Reading a nanobody interface with a Helicobacter pylori Panacea domain-containing protein

The target, a Panacea domain-containing protein from Helicobacter pylori: MKALDAAKILINLSLDNQKPITNLKLQKMLYIAQAESDSKLIKEDFQAWDYGPVIPDVYRNFCINGSTPITKREEIPNNKYRII

The starting nanobody: QVQLVESGGGSVQAGGSLRLSCAASGYDLGRMIFAWFRQAPGKGDERVAVILPVLDVTNYADSVKGRFTISQDNAKNTVYLQMNSLKPEDTALYYCASRSFDGGSREYKNWGQGTQVTVSS

This is the structural model for those sequences.
């Protein structure tokens, strides 16, 4: 799947949990998901940045939040979102 | 408090099948990573299967790939391990574990007590 689609699912999960996540935590969660899938889940490659592995397009999409948690709910186009 | 309870273990002849269940209480299955581990006599722990429900991710150790299937039933808060084509080397104590998917700790913090699986020739 696209990294941005996975990111949107994880952001919405964090809001459902009432524990919003930062852009950096989002990158860590994406990295865990990619590792657990044997690098088959996410199409885009991670890059090594000072604070750990990052997918640049996802980081740039949410960088307006700076270091603060992401609070805006996303629309998920492929119906892969599951609250349970 | 969060608890994991395994069931479904037992004795079976080689080539047989078993289905293990891991009933979770106090968890939302969609927000956790669940795994099945096994410990054979004289060996360390081996993670045989993992599930990340929110992103529909499953993965397996090479030793069980194609024979074991991890799954979940959200309505029952239960994670399953379907074990087919069982071999004597699959004999072990099987237990489920969970960790949070928020990237904080990579440690599995919740563990069941385990269920014994014995595969005879």

The site is largely helical. The target's Ala6, Ile9, Leu10, Leu13, Met29, Ile32, Ala33 and Leu41 form a hydrophobic surface, met by the binder's Leu52, Val54, Leu55 and Val57 in CDR2 and Phe101 in CDR3. The target's Glu36 forms salt bridges with the binder's framework Arg47 and CDR3 Arg99. Numbering runs sequentially along each chain.

All structures and binding changes here are computed predictions, not observations. Each trial mutates the reference, the best design so far.

Trial 1. Could V54M/R99I/F101M give the binder a tighter hold?

Result: No, the predicted hold is looser. Ile99 still touches target Glu36 but cannot keep arginine's salt bridge, and Met101 lacks phenylalanine's contact with target Ile32. Met54 stays against target Leu13. The pose also shifts, so the cause is hard to assign.

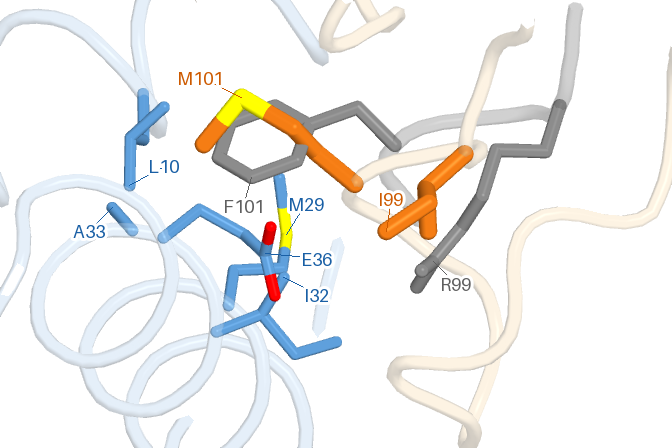
F101M and R99I near target Met29, Ile32 and Glu36, with old side chains gray, new ones orange and target residues blue. Only one of the repeated predictions is pictured each time, with dashes for its possible hydrogen bonds; a bond that most other predictions lack is treated as absent in the text.

Trial 2. Is L52F/V54I/L55V a good or bad idea for binding?

Result: Bad; predicted binding drops sharply, with no reliable pose. In the reference, Leu55 reaches target Ala6, Ile9, Leu10 and Leu41. Valine may be too short for this, while phenylalanine at 52 may crowd target Ala33.

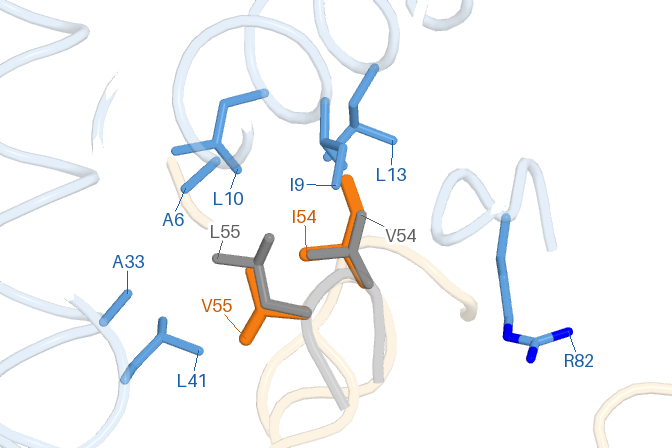
L55V and V54I, laid onto the reference pose, near target Ile9, Leu10 and Leu13.

Trial 3. Is V50H/N59K/F101I a gain, a loss or a wash?

Result: A predicted wash. In a shifted pose, CDR2's His50 hydrogen-bonds to target Glu36, and Lys59 trades asparagine's hydrogen bonds for a salt bridge with target Asp38. Ile101 keeps target Met29 and Ile32 but loses Leu10 and Ala33. These changes may cancel, and the reference stays.

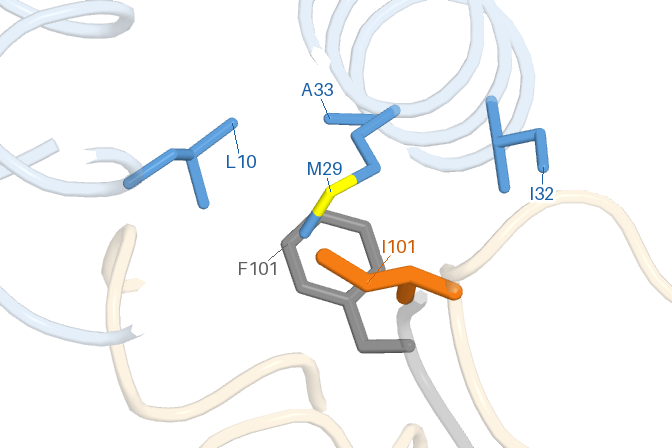
F101I beside target Leu10, Met29, Ile32 and Ala33.

Trial 4. Can V57Y/D102W out-bind the reference?

Result: No, it is predicted to fall far short, and its placement is uncertain. Val57 sits against target Glu36, Ser37 and Leu41, while CDR3's Asp102 grazes target Lys25 and Met29. Either large ring might be hard to accommodate.

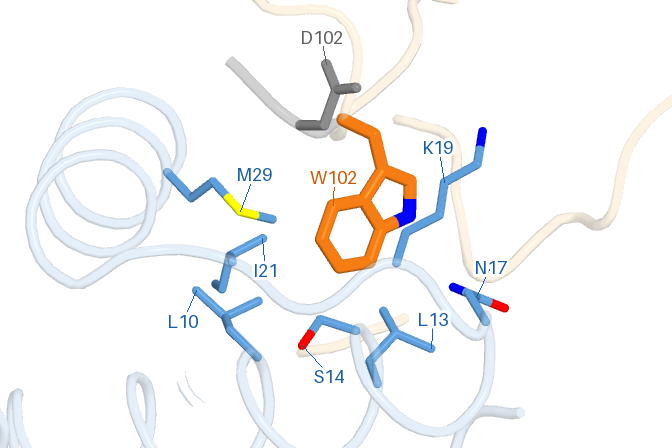
D102W near target Leu13, Asn17 and Met29.

Trial 5. Is L52E/V54I affinity-enhancing, affinity-reducing or neutral?

Result: Strongly affinity-reducing in the prediction, with no dependable pose. Glutamate would put a negative charge where leucine covers target Ala33, near the acidic Glu36. That looks costly, although Ile54 may share the blame.

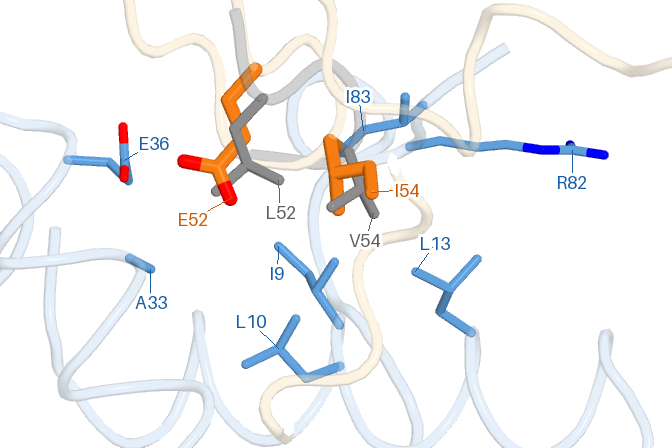
V54I and L52E near target Leu13, Ala33 and Glu36.

Trial 6. If we make L55F/F101L/G103E, do we lose affinity?

Result: No, predicted affinity rises, and this becomes the reference. Phe55 keeps leucine's four partners and adds target Met1 and Ala33, suggesting that the ring fills this hydrophobic patch more fully. Leu101 gives up target Leu10 but retains Met29, Ile32 and Ala33, and Glu103 only grazes target Ile32. No mutation's share is isolated.

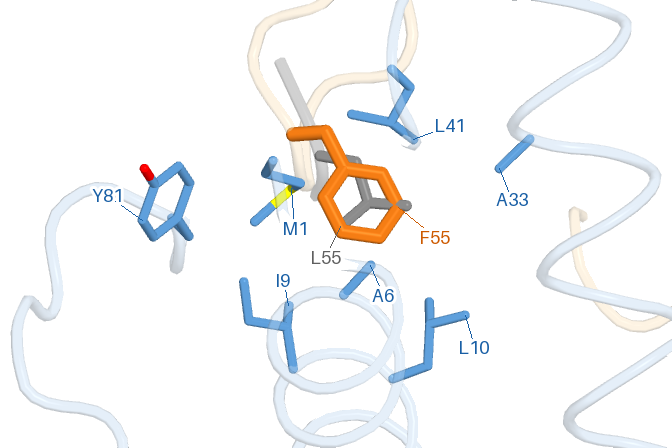
L55F among target Met1, Ala6, Ile9, Leu10, Ala33 and Leu41.

Trial 7. Could L52Y/D102L tighten the hold?

Result: No, the modelled hold is far looser. Tyr52 adds a hydrogen bond to target Glu36, and Leu102 adds packing against target Leu13, Ser14 and Asn17, though the binder's Phe55 loses target Ala33. The contacts explain little here; removing a negative charge near target Lys25 might contribute.

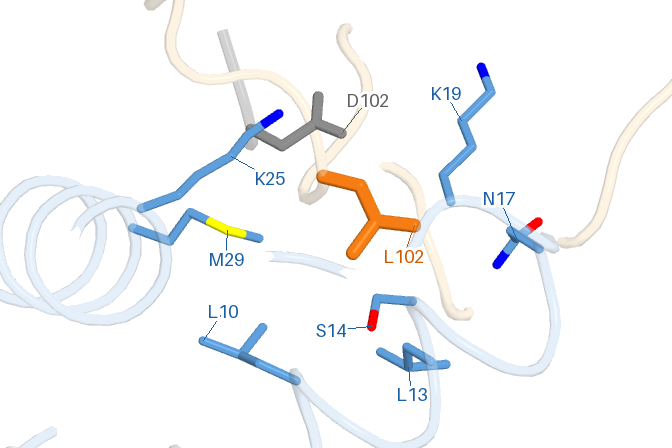
D102L near target Leu13, Ser14, Asn17, Lys25 and Met29.

Trial 8. Good idea or bad for binding: I33R/V50Y/N59Y?

Result: Bad; computed binding falls steeply and no clear pose emerges. CDR1's Ile33 and CDR2's Val50 lie at the edge of target Glu36, whose backbone hydrogen-bonds to the binder's Asn59. Three larger side chains may overcrowd this spot.

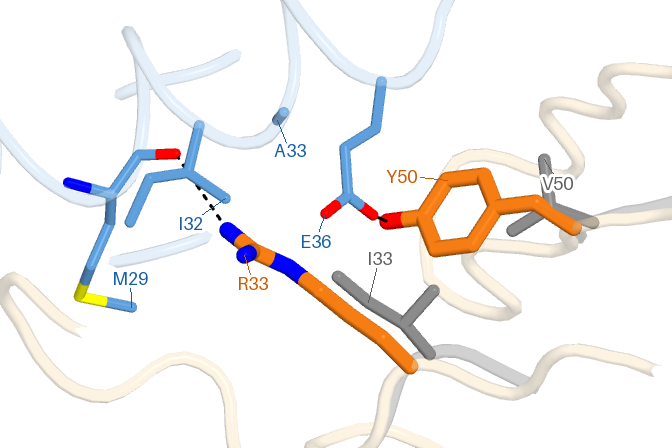
I33R and V50Y near target Ile32, Ala33 and Glu36.

Trial 9. Gain, loss or wash for F55E/L101Y?

Result: A large predicted loss, without a trustworthy pose. Both positions cover hydrophobic target surface. Burying a carboxylate at 55 is probably expensive, and tyrosine brings bulk and a hydroxyl toward target Met29 and Ile32.

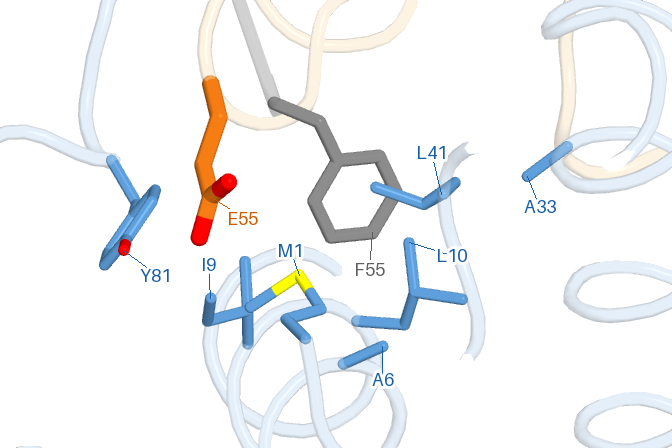
F55E, laid onto the reference pose, among target Ala6, Ile9, Leu10 and Leu41.

Trial 10. Can G30K/V54F out-bind the reference?

Result: No, it falls short in the prediction. CDR1's Lys30 only brushes target Ile84, and Phe54 meets just target Leu13, as valine did. The binder's Leu29 and Pro53 lose target Ile84, so the extra bulk seems to buy little.

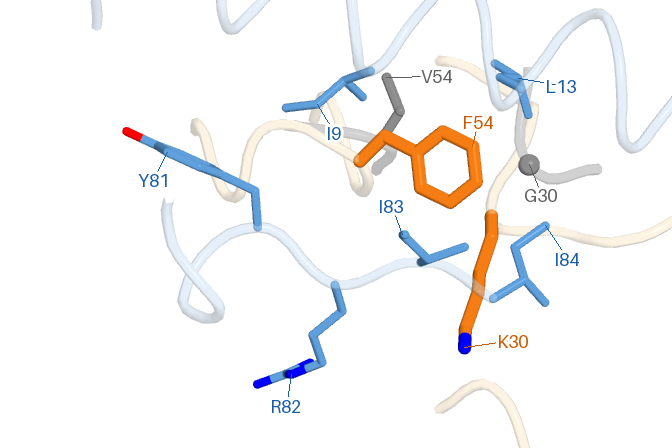
V54F and G30K near target Leu13, Ile83 and Ile84.

Trial 11. How would you classify the effect of F55V/D102Y/R106S on affinity?

Result: Strongly reducing, as computed, and the pose is unresolved. Valine probably underfills the patch that Phe55 covers. The variant also replaces Asp102, which now rests on target Met29 and makes a backbone hydrogen bond to Lys25, and CDR3's peripheral Arg106.

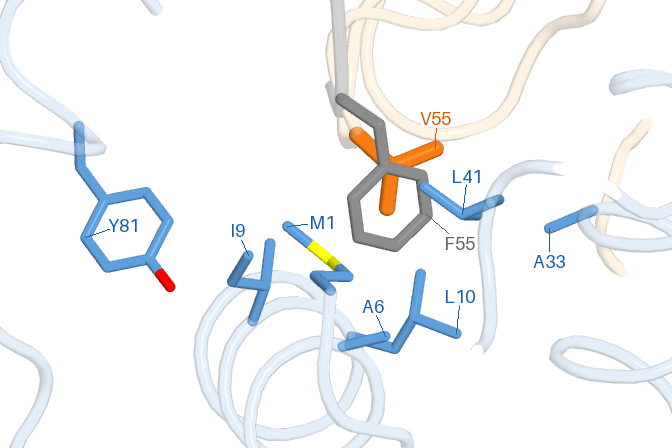
F55V among target Met1, Ala6, Leu10 and Leu41.

Trial 12. Does L101K/E103D cost affinity?

Result: Yes, predicted affinity falls sharply, with no convincing pose. Lysine would bring a charge to the nonpolar target Met29, Ile32 and Ala33. That seems a likelier cause than shortening the lightly engaged Glu103.

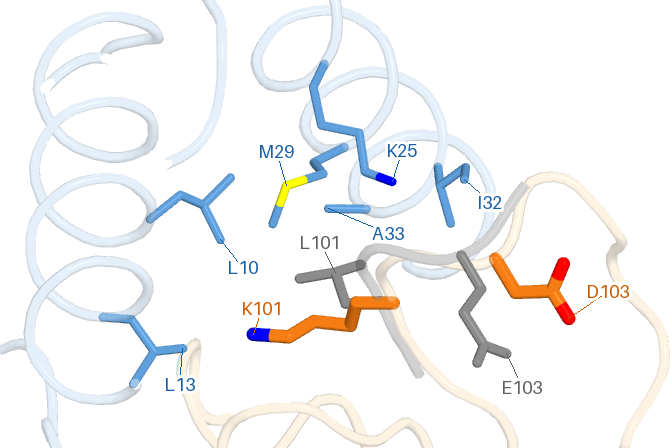
L101K and E103D near target Lys25, Met29 and Ile32.

Trial 13. Could R31W/V54Y/F55W strengthen the hold?

Result: No, a looser hold is predicted. CDR1's Trp31 spreads beyond target Leu13 to Leu10, Ser14, Ile21 and Met29, and Tyr54 adds target Ile83 and Ile84. Trp55 keeps phenylalanine's partners and hydrogen-bonds to target Ala6's backbone. The binder's Val57 and Asp102 lose some packing, but the contacts do not readily explain the decline.

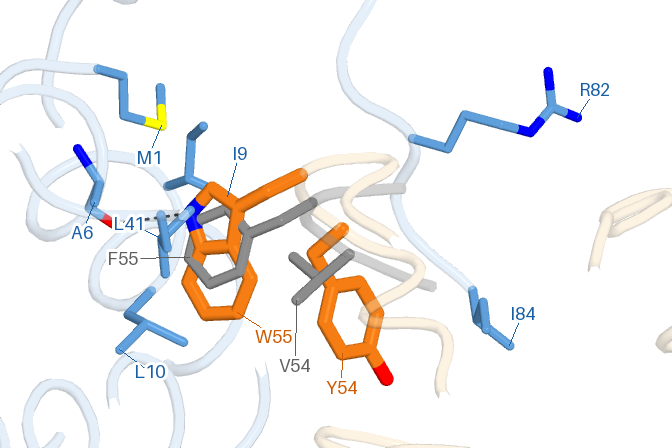
F55W and V54Y near target Ala6, Leu10, Leu41 and Ile84.

Trial 14. Is L29W/G30S/Y108K a good or bad idea?

Result: Bad; modelled binding drops. In CDR1, Trp29 leaves target Ile84 for Leu13, Ser14, Asn17 and Lys19. Neither Ser30 nor CDR3's Lys108 makes steady contact. The binder's Phe55 loses target Ala33 and its Asn59 loses the bond to target Glu36, perhaps outweighing the new packing.

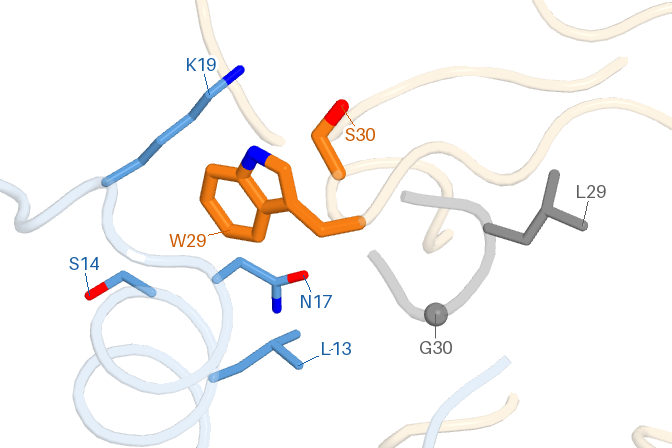
L29W and G30S, with the old binder laid onto the new pose, near target Leu13, Ser14, Asn17 and Lys19.

Trial 15. Is G30L/G104D a gain, a loss or a wash?

Result: A predicted gain, making this the reference. Both glycines had only glancing contact. Leu30 now lies against target Ile83, and CDR3's Asp104 forms salt bridges with target Lys25 and Lys28. Each suits its neighbors chemically, and either or both may account for the gain.

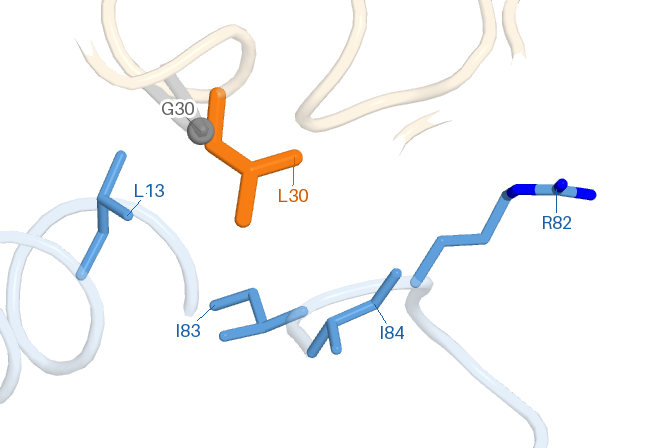
G30L near target Leu13, Ile83 and Ile84.

Trial 16. Can I33T/L52Y/E103Q out-bind the reference?

Result: No, it is predicted to fall far short. Thr33 loses isoleucine's packing on target Glu36, Tyr52 finds no new partner, and Gln103 remains peripheral. The binder's Arg99 loses its salt bridge to target Glu36, though Arg106 gains one. Phe55 loses target Ala33, as in trial 7, hinting that tyrosine at 52 disturbs nearby packing.

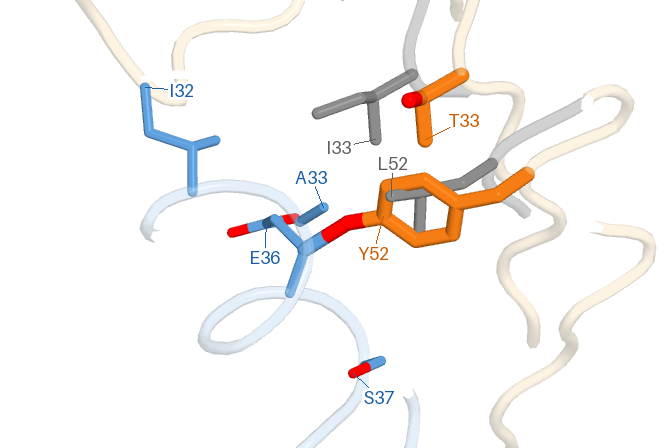
L52Y and I33T near target Ala33, Glu36 and Ser37.

Trial 17. Is L29I/S100R affinity-enhancing, affinity-reducing or neutral?

Result: Affinity-enhancing in the prediction, so it becomes the reference. Neither position touches the target steadily before or after, but the binder's Arg31 gains a hydrogen bond to target Asn17. The effect may be indirect, through the shape of CDR1 or CDR3.

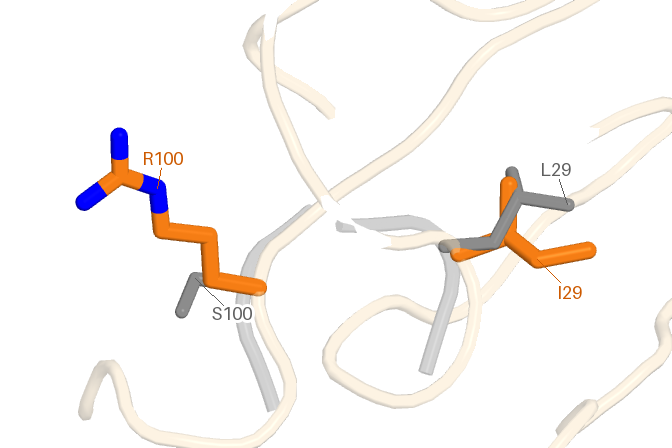
L29I and S100R, with no target residue close enough to draw.

Trial 18. If we make V54F/L101K, do we lose affinity?

Result: Yes, predicted affinity drops steeply, and the pose is uncertain. Lysine again replaces the leucine covering target Met29 and Ile32, and phenylalanine again replaces the valine against target Leu13. Both appeared in earlier losses, so either could contribute.

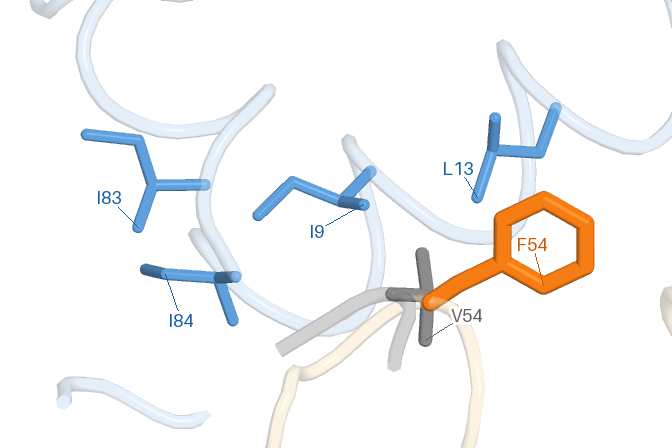
V54F near target Ile9, Leu13, Ile83 and Ile84.

The best design comes from trial 17 and carries L29I/G30L/L55F/S100R/F101L/G103E/G104D. It is predicted to bind far better than the start, with a confidently modelled interface.

Its sequence: QVQLVESGGGSVQAGGSLRLSCAASGYDILRMIFAWFRQAPGKGDERVAVILPVFDVTNYADSVKGRFTISQDNAKNTVYLQMNSLKPEDTALYYCASRRLDEDSREYKNWGQGTQVTVSS

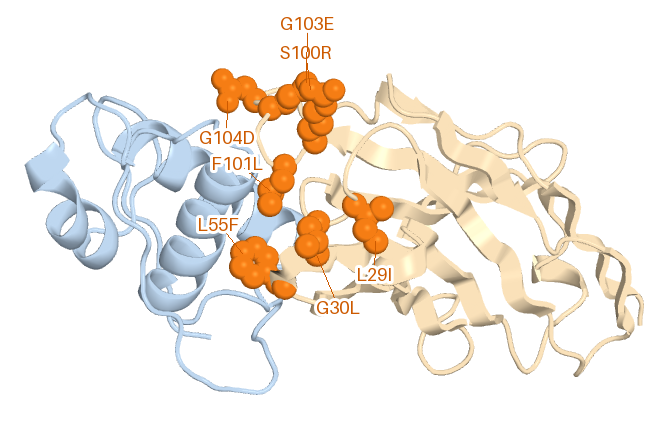
The final complex, with the target pale blue, the binder pale orange and side chains that differ from the start shown as orange spheres.

The predictions favor a well-fitted hydrophobic core: binder Phe55 in the patch around target Ala6, Ile9, Leu10 and Leu41, and Leu101 on target Met29 and Ile32. They favor keeping the modestly sized Leu52 against target Ala33, Val54 against Leu13 and Val57 against Leu41. Around this core, the preferred binder has Arg47 and Arg99 pairing with target Glu36, Asn59 and Tyr108 hydrogen-bonding to it, and Arg31 bonding to target Asn17. Acidic Asp102 and Asp104 sit by target Lys25, with Asp104 also reaching Lys28.

Because mutations came in groups, single-position lessons remain inferences. The predictions disfavor charge at 52, 55 or 101, valine at 55, aromatic rings at 52 or 54, and bulky or hydrophobic replacements for Asp102. Extra contacts alone do not assure better predicted binding.